Scientist: The target is a bacterial Mini-ribonuclease 3 from the Bacillota, possibly just one domain of it. The binder is a nanobody of 116 residues. Each chain is numbered sequentially from its first residue. Here are the two sequences.

Target: MFNNLNNFPSRPRLLSPSSLAYIGDSVFEVFIRTFLLEKGGKPNRLHQEAIKYVNATAQANLLEELRPELTKEEAVIVRRGRNTKTNSPSNVDQATYQYSTAFEALIGYLYLAGEEERLLELFAKIKELLHADRD

Starting design: EVKLVESGGGLVQPGGSLRLSCAASGSLEGFDLVGWYRQTPGKQRDLVADILSSGEPAYGDSVKGRFTISRDNTKNTVYLQMNSLKPEDTAVYYCYGDHEDDKEYWGQGTQVTVSS

The two are predicted to dock like this:
Amino acid sequence: MFNNLNNFPSRPRLLSPSSLAYIGDSVFEVFIRTFLLEKGGKPNRLHQEAIKYVNATAQANLLEELRPELTKEEAVIVRRGRNTKTNSPSNVDQATYQYSTAFEALIGYLYLAGEEERLLELFAKIKELLHADRD
Amino acid sequence: EVKLVESGGGLVQPGGSLRLSCAASGSLEGFDLVGWYRQTPGKQRDLVADILSSGEPAYGDSVKGRFTISRDNTKNTVYLQMNSLKPEDTAVYYCYGDHEDDKEYWGQGTQVTVSS
């Protein structure tokens, strides 16, 4: 991945939840877009399909499905994200927004920490959950 | 009852050492992470160091190599050994814990002053 370019922060656990989520948003978006392209979607529909999976409610639901599988370290990251005091967008309630931030912070943390195998384990689980929802 | 209580602060000369203790009143077992923040007047609290229940530590850049955090589960206490102290380390040091009950716990703070 990009960590061999020396662009990664040395201590991702010390980053704020918002900073972790900033990265996690992009990482998860790439995963969703590759997931949708692999299934053969048309370009004009891909943007609308991606929104269904990357919105705050969808991310909050995924986090709840993943909670039993989280390590203690991952749980720390998630709790920090859930406890972040930020203003939610007007169309999203505060609790859902905090959960979506926690989800993105988890993804961002694993990516920045170089936990590639662990991140792929979670993405495989997410892929299974996304297939079940569509079927 | 879940409480964190700091001790060990004080006045020390530059280059000196202090050891801070953070004792959990019940058990350290429920804390997934315990650590130390410090605050100077008019500034936000800065993370100094933390330690996971696994024993894995992390340090802020300004203290790495000088401070050591450790966890003694038999005494329900987390220690911060501070060596090679500098005047810029002067602050109120707060123990902080991230507990599995989804609550954050903070100690009362202990003053560390590094001055000639």
């Amino acid at each position: 991945m990009f960590n061999n370019l020396n662009n990664f922060p040395s201590r991702p656990r010390l980053l704020s939840p918002s900073s972790l989520a900033y990265i996690g948003d992009s990482v998860f978006e790439v995963f969703i877009r590759t997931f949708l392209l692999e299934k053969g979607g048309k370009p004009n529909r891909l943007h609308q399909e991606a929104i269904k999976y990357v919105n705050a409610t969808a991310q909050a639901n995924l986090l709840e499905e993943l909670r039993p599988e989280l390590t203690k370290e991952e749980a720390v990251i998630v709790r920090r994200g859930r406890n972040t005091k930020t203003n939610s967008p007007s169309n999203v309630d505060q609790a859902t927004y905090q959960y979506s931030t926690a989800f993105e912070a988890l993804i961002g943390y694993l990516y920045l920490a170089g936990e590639e195998e662990r991140l792929l384990e979670l993405f495989a689980k997410i892929k299974e959950l996304l297939h079940a929802d569509r079927d | 009852e879940v409480k964190l209580v700091e001790s060990g602060g004080g006045l020390v000369q530059p280059g000196g050492s202090l050891r801070l203790s953070c004792a959990a009143s019940g058990s350290l077992e429920g804390f997934d992470l315990v650590g130390w923040y410090r605050q100077t007047p008019g500034k936000q609290r800065d993370l100094v160091a933390d330690i996971l229940s696994s024993g894995e530590p992390a340090y802020g850049d300004s203290v790495k190599g000088r401070f050591t955090i450790s966890r003694d589960n038999t005494k329900n206490t987390v220690y911060l050994q501070m060596n090679s102290l500098k005047p810029e380390d002067t602050a109120v040091y707060y123990c902080y814990g991230d507990h599995e009950d989804d609550k954050e716990y903070w100690g009362q703070g202990t003053q560390v002053t590094v001055s000639s």

Scientist: How does the starting design sit?

Colleague: Keep in mind that nothing here was measured: every structure and every outcome is computed. In the model, the nanobody covers a patch of the target rich in arginine. Its acidic residues do much of the work. In CDR1, Asp32 forms a salt bridge with the target's Arg79 and lies against Lys72. In CDR2, Asp50 pairs with Arg13 and Arg80. In CDR3, Asp98 pairs with Arg79, and Asp102 pairs with Arg82. Among the greasy contacts, Leu33 rests on the target's Val76, Leu47 on Leu14, and Leu52 on Arg13 and Glu73. One awkward spot is the binder's Glu56, which sits near the target's Glu73, negative beside negative.

Scientist: The first trial combines D50S/P57Q/H99K/D102Q, two edits in CDR2 and two in CDR3. What happens?

Colleague: Predicted affinity is lower, so the starting design stays the best design so far. The model finds no placement it trusts for this variant, so there are no new contacts to read. Asp50 and Asp102 both held target arginines, and Ser and Gln carry no charge to replace them. That may contribute, but four edits together can't be told apart.

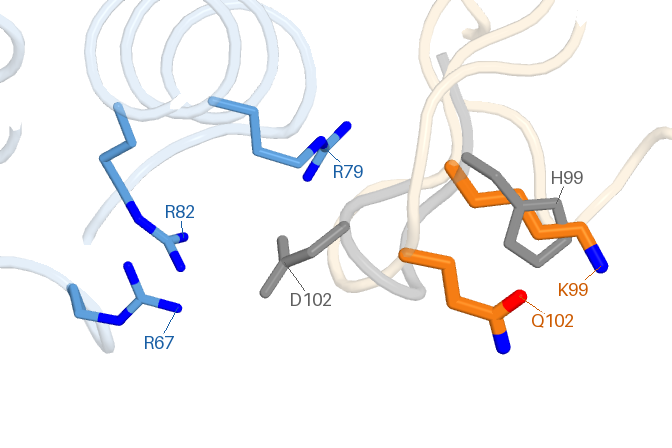
Close-up of D102Q and H99K laid onto the earlier design's pose, with the old side chains gray, the new ones orange, and the target's Arg67, Arg79 and Arg82 blue. In every panel, a dashed line is a polar contact in that particular model; only those that persist from model to model count as bonds in the text.

Scientist: Next is a single edit in CDR3, D98W.

Colleague: This one also has lower predicted affinity, and it is not kept. Asp98 had a salt bridge with the target's Arg79, while Trp98 has no reliable modelled position. Trp is far larger than Asp, so crowding is a possible cause, though the contacts can't confirm it.

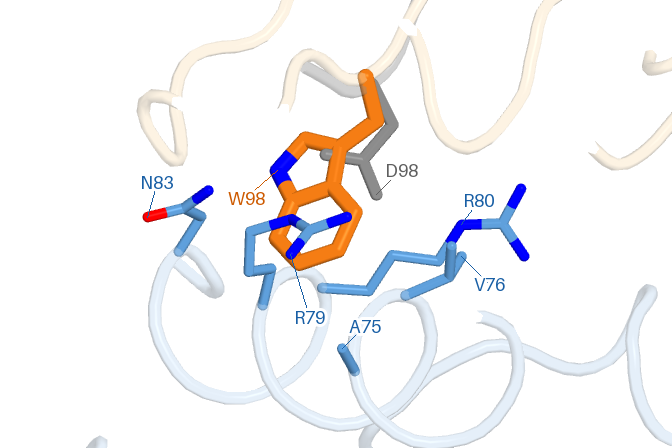
Close-up of D98W laid onto the earlier design's pose, with the target's Ala75, Val76, Arg79, Arg80 and Asn83.

Scientist: And D32Q/D50F/D98Y/E100D, which touches all three CDRs?

Colleague: Predicted affinity is lower again, and the starting design carries on. Three of these edits remove an aspartate that paired with target arginines: Asp32 and Asp98 with Arg79, Asp50 with Arg13 and Arg80. Glu100 only brushed Arg79. Losing so much negative charge at once probably hurts, but the pose is unreliable and no single edit can be blamed.

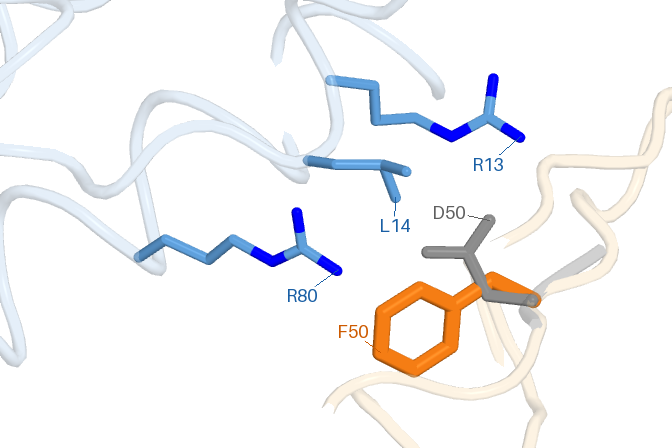
Close-up of D50F laid onto the earlier design's pose, with the target's Arg13, Leu14 and Arg80.

Scientist: What about D32E/A58T/D98Y/E104Y?

Colleague: Lower predicted affinity here too, so nothing is carried forward. D32E keeps the negative charge that faced Arg79, whereas D98Y and E104Y each remove one. Ala58 had grazed the target's Arg13 and Leu14, and Glu104 its Asn83. With no trustworthy pose, the contacts don't say which edit matters.

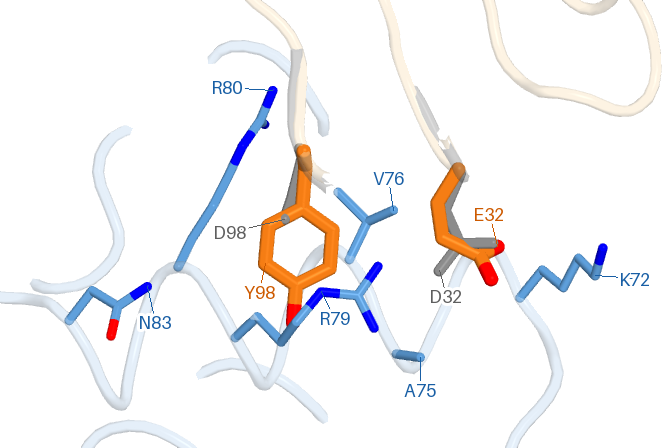
Close-up of D32E and D98Y laid onto the earlier design's pose, with the target's Lys72, Ala75, Val76, Arg79, Arg80 and Asn83.

Scientist: Now D102Y alone, in CDR3.

Colleague: Predicted affinity is lower, and Asp102 stays. It lay against the target's Arg79 and formed a salt bridge with Arg82. Tyr is neutral and can't make that salt bridge, which is a likely reason, although the model gives Tyr102 no dependable position.

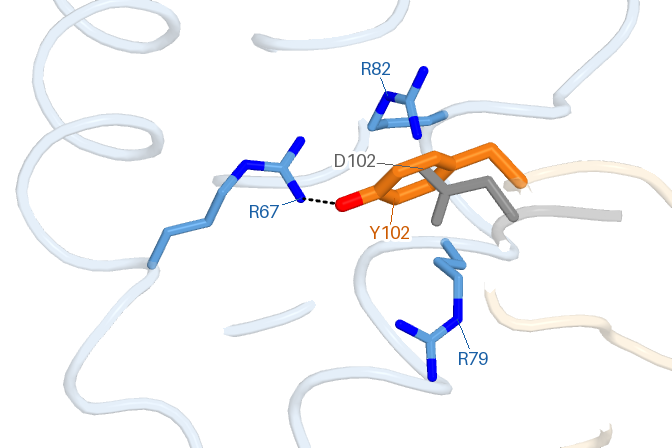
Close-up of D102Y, with the target's Arg67, Arg79 and Arg82.

Scientist: The next trial is D32W, in CDR1.

Colleague: The edit is dropped, because predicted affinity is lower. Asp32 had paired with the target's Arg79 and touched Lys72, both positive. Trp has no charge to offer them, and that probably costs something. Its own placement is too uncertain to describe.

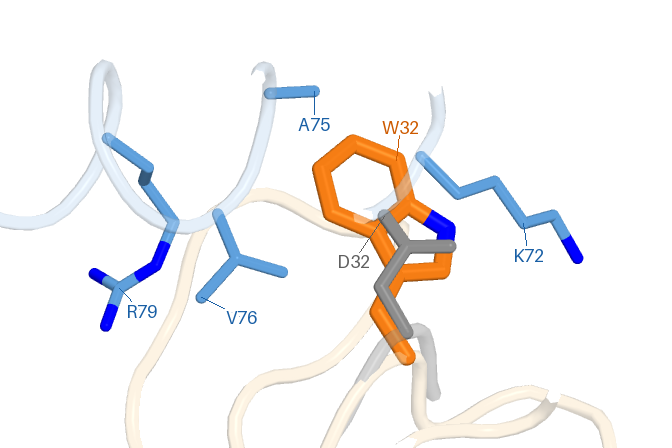
Close-up of D32W, with the target's Lys72, Ala75, Val76 and Arg79.

Scientist: Position 98 comes up again, this time with D98N.

Colleague: Predicted affinity is far higher, and D98N joins the best design so far. The salt bridge between Asp98 and Arg79 goes. In exchange, the Asn98 side chain hydrogen-bonds to the backbone of the target's Val76 and to Arg79, and rests against both residues. Asn is about the size of Asp but uncharged, which may suit a spot beside greasy Val76.

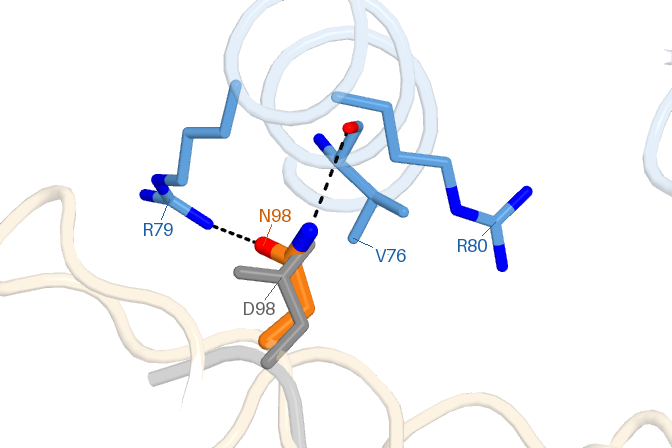
Close-up of D98N, with the target's Val76, Arg79 and Arg80.

Scientist: With Asn98 in place, what does Y96E do, also in CDR3?

Colleague: Almost nothing: predicted affinity is about the same, and the edit isn't adopted. Tyr96 had only grazed the target's Arg80, and Glu96 makes no lasting contact in this model. Elsewhere, the binder's Asp61 gains a hydrogen bond to Ser10. An acid near arginines sounds useful, but here it doesn't engage one.

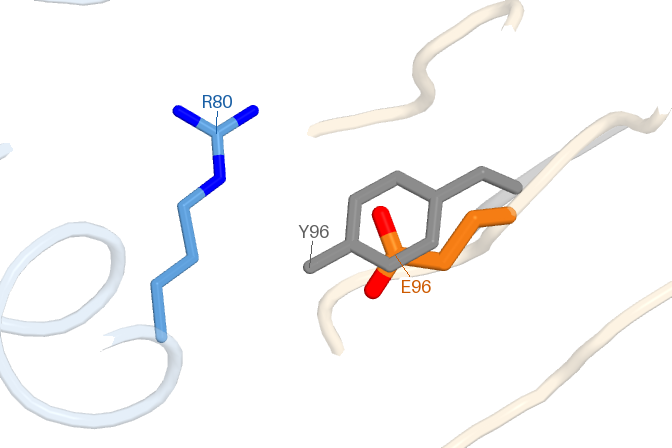
Close-up of Y96E, with the target's Arg80.

Scientist: D50F returns, now as a single edit in CDR2.

Colleague: Predicted affinity is far lower, so Asp50 stays. It bridged the target's Arg13 and Arg80. Phe is neutral and can't pair with either, which is the likeliest explanation, though the variant has no reliable pose.

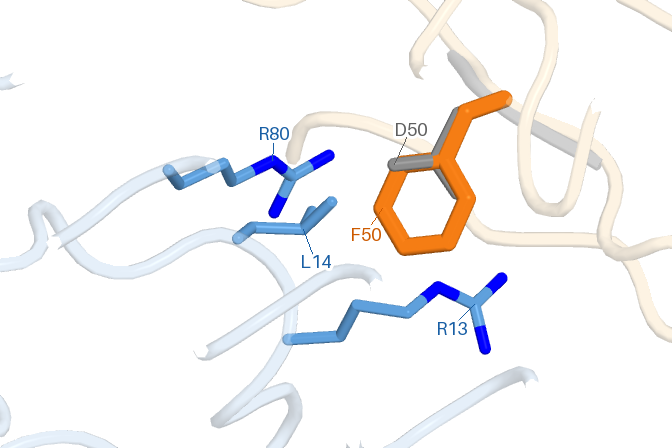
Close-up of D50F laid onto the earlier design's pose, with the target's Arg13, Leu14 and Arg80.

Scientist: Does a polar ring do any better there, with D50H?

Colleague: No, predicted affinity is again far lower, and the edit is rejected. His can form hydrogen bonds, but it lacks the negative charge that Asp50 offered to Arg13 and Arg80. That fits the result with Phe, although His50 can't be placed with confidence either.

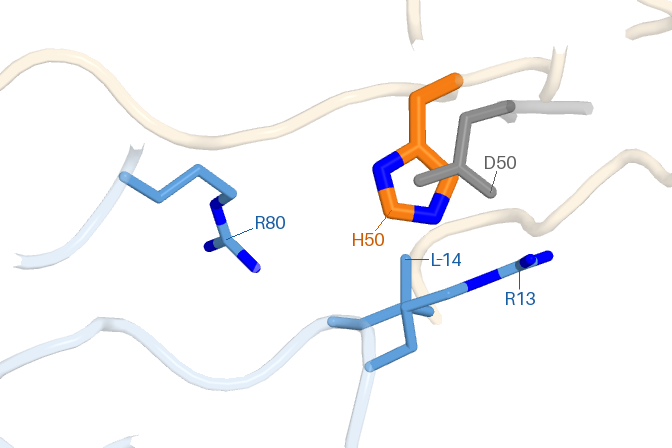
Close-up of D50H, with the target's Arg13, Leu14 and Arg80.

Scientist: Next, Y59F, further along CDR2.

Colleague: Predicted affinity is essentially unchanged, and Tyr59 remains. The hydrogen bond from residue 59 to the target's Arg11 came from the binder's backbone, not from the tyrosine side chain. It is absent in the new model, where Phe59 lightly touches Arg11 and Leu14. That bond probably contributed little.

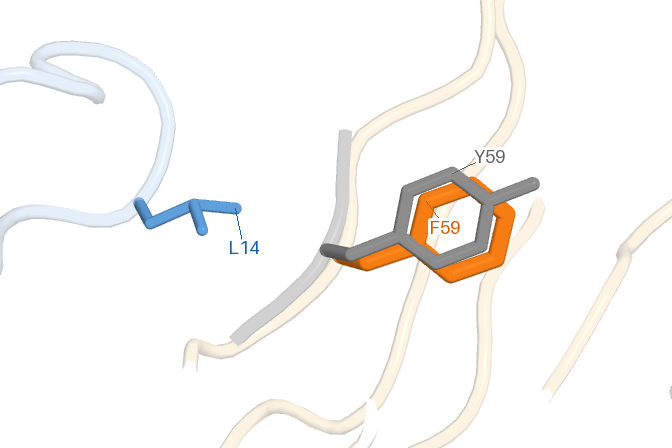
Close-up of Y59F, with the target's Leu14.

Scientist: And H99R, back in CDR3?

Colleague: Predicted affinity is far lower, so His99 is retained. Its backbone had hydrogen-bonded to the target's Arg79. Arg brings another positive charge next to that arginine, and repulsion is a plausible cause. The modelled pose is not dependable enough to show it.

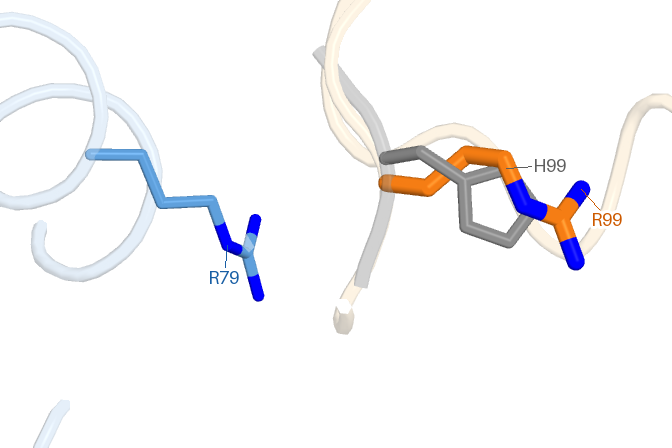
Close-up of H99R laid onto the earlier design's pose, with the target's Arg79.

Scientist: How about P57E, in CDR2?

Colleague: Predicted affinity barely moves, and Pro57 stays. Pro57 had just grazed the target's Arg13. Glu57 forms a backbone hydrogen bond to Arg11, while neighbouring Glu56 loses its own to Arg13. The binder's Lys64 also no longer crowds Arg11, like charge against like. Gains and losses seem roughly to cancel.

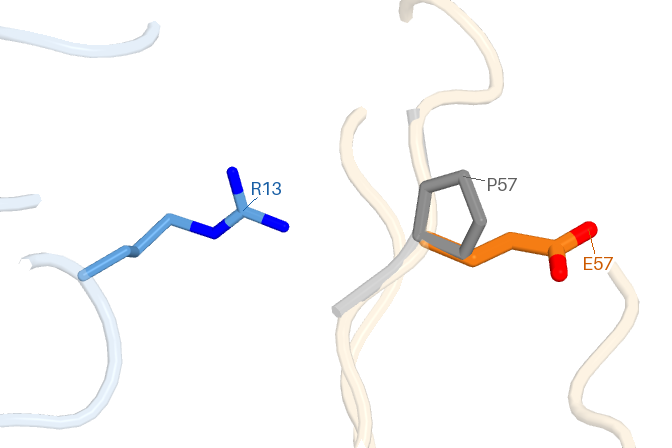
Close-up of P57E, with the target's Arg13.

Scientist: The next edit trims a side chain in CDR1: L33A.

Colleague: Predicted affinity is higher, and L33A is carried forward alongside D98N. Ala33 still rests on the target's Val76. Around it, Tyr37 gains a hydrogen bond to Arg80, Asp61 gains one to Ser10, and Glu104 now lies against Arg80. Asp50 loses its salt bridge with Arg80. The smaller side chain may let the binder settle differently.

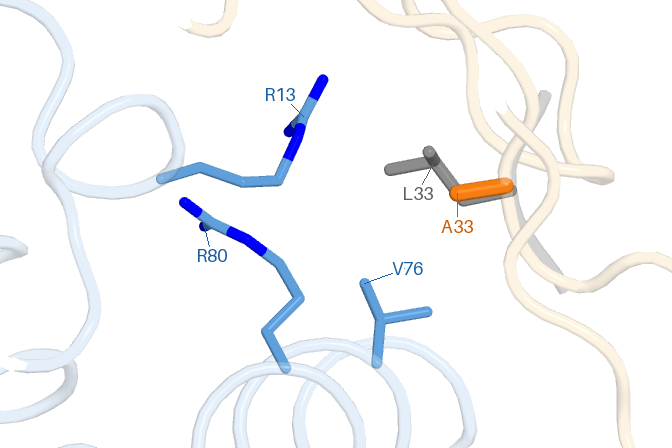
Close-up of L33A, with the target's Arg13, Val76 and Arg80.

Scientist: Then a set of four, L52Q/Y59W/N98L/E100Y.

Colleague: Predicted affinity is far lower, and none of the four is kept. Leu52 had lain on the target's Arg13 and Glu73, and Asn98 had hydrogen-bonded to Arg79 and to the backbone of Val76. Leu98 can't form side-chain hydrogen bonds, which may be part of the loss. The edits came together and the pose is unreliable, so their shares stay unknown.

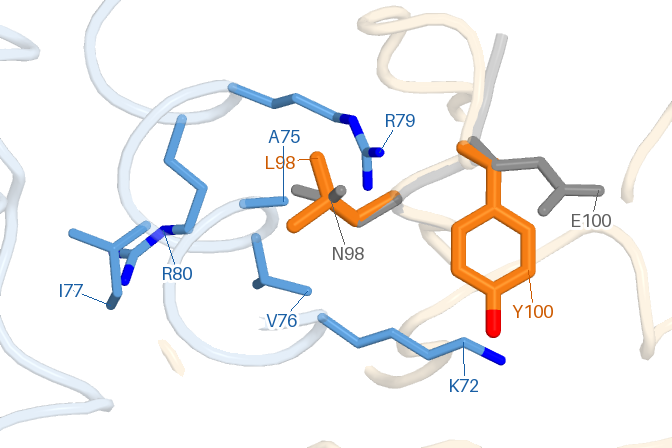
Close-up of N98L and E100Y laid onto the earlier design's pose, with the target's Lys72, Ala75, Val76, Ile77, Arg79 and Arg80.

Scientist: Another set: E56D/Y96E/G97R/N98G.

Colleague: Predicted affinity is higher, and all four edits enter the best design so far. Asp56 keeps its backbone hydrogen bond to the target's Arg13 and adds a salt bridge to it, though it still sits near Glu73. Glu96 now pairs with Arg79. Arg97 makes no lasting contact, and Gly98 only skims Arg79, giving up the bonds Asn98 made. Asp32 shifts from Lys72 onto Val76 and Arg79. The two new salt bridges plausibly help, but the set can't be divided into individual credits.

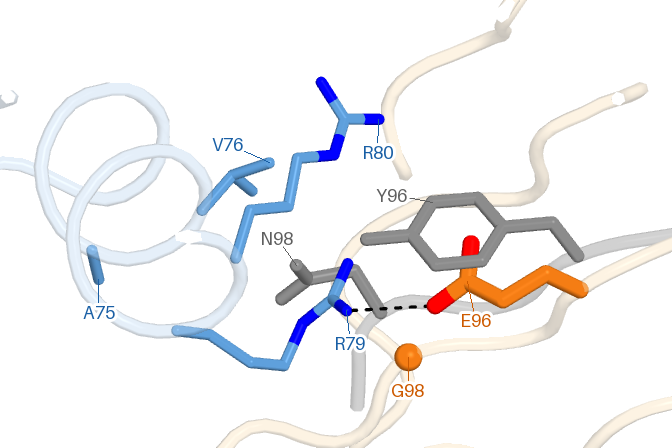
Close-up of N98G and Y96E, with the target's Ala75, Val76, Arg79 and Arg80.

Scientist: From there, G98Q puts a longer side chain back at 98.

Colleague: Predicted affinity is lower, so Gly98 stays. Gln98 does lie against the target's Val76 and Arg79, and Asp102 gains a salt bridge with Arg79. But Asp32 loses its packing against those same two residues, and Asp50 its contact with Leu14. The bulkier side chain perhaps disturbs its neighbours, so more contact at one position need not help overall.

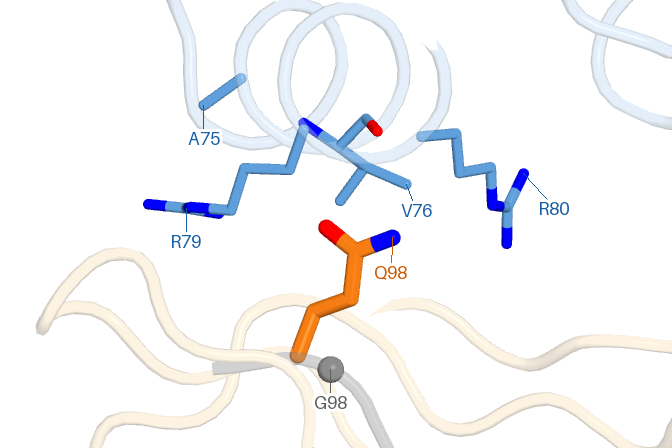
Close-up of G98Q, with the target's Ala75, Val76, Arg79 and Arg80.

Scientist: And D32G, in CDR1?

Colleague: Predicted affinity is far lower, and Asp32 is kept. Its salt bridge with the target's Arg79 disappears, along with its packing there and on Val76. Gly32 merely skims Val76, and Glu104 loses its packing on Arg79. Gly has no side chain to hold an arginine, which probably explains much of the drop.

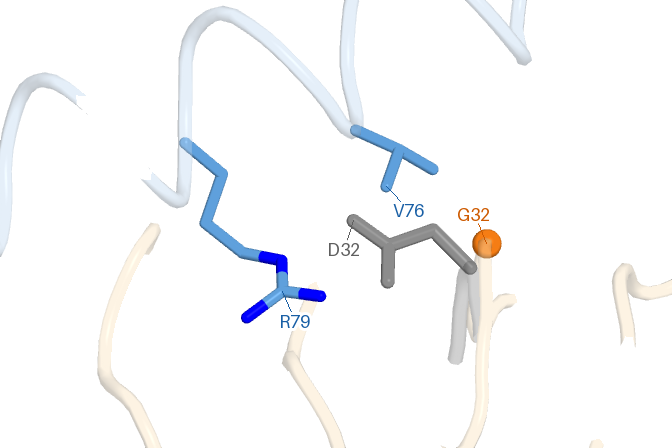
Close-up of D32G, with the target's Val76 and Arg79.

Scientist: So which design ends up best?

Colleague: The one that came out of the E56D/Y96E/G97R/N98G trial. Relative to the start it carries L33A/E56D/Y96E/G97R/D98G, and its predicted affinity is far higher.

Final design: EVKLVESGGGLVQPGGSLRLSCAASGSLEGFDAVGWYRQTPGKQRDLVADILSSGDPAYGDSVKGRFTISRDNTKNTVYLQMNSLKPEDTAVYYCERGHEDDKEYWGQGTQVTVSS

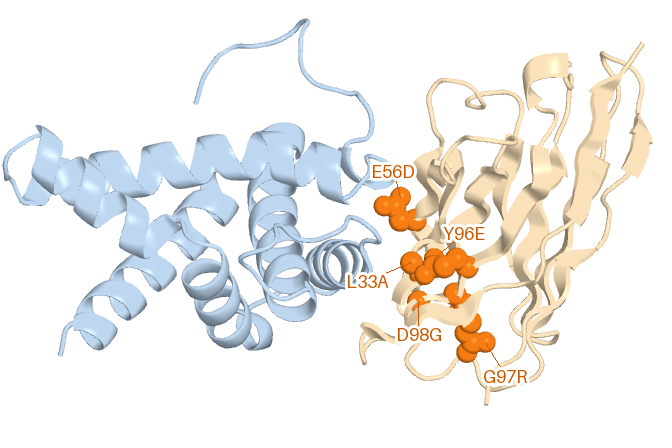
The whole final complex, with the target pale blue, the binder pale orange, and the side chains that differ from the start shown as orange spheres.

Scientist: What does this target want from a binder?

Colleague: The predictions favor aspartates set against its arginines. Asp50, facing Arg13 and Arg80, is the clearest case: Phe and His each do far worse alone. Asp32, facing Arg79, also looks essential, since Trp and Gly both lose. Asp102, near Arg67 and Arg82, loses to Tyr. Acids at 56 and 96 may help, but they won only as part of a set, and Glu96 was neutral when tried alone earlier.

Charge isn't the answer everywhere. Position 98 favors something small and uncharged: Asn far outdoes Asp, and Gly beats Gln in the later design. Position 33, against Val76, prefers Ala to Leu. Leu47 on Leu14 and Leu52 on Arg13 and Glu73 supply greasy contact, though neither was tested alone.

What to avoid is neutralizing Asp32, Asp50 or Asp102, putting bulk at 98, or adding positive charge at 99, beside Arg79. Positions 57 and 59 look tolerant, at least to the single edits P57E and Y59F.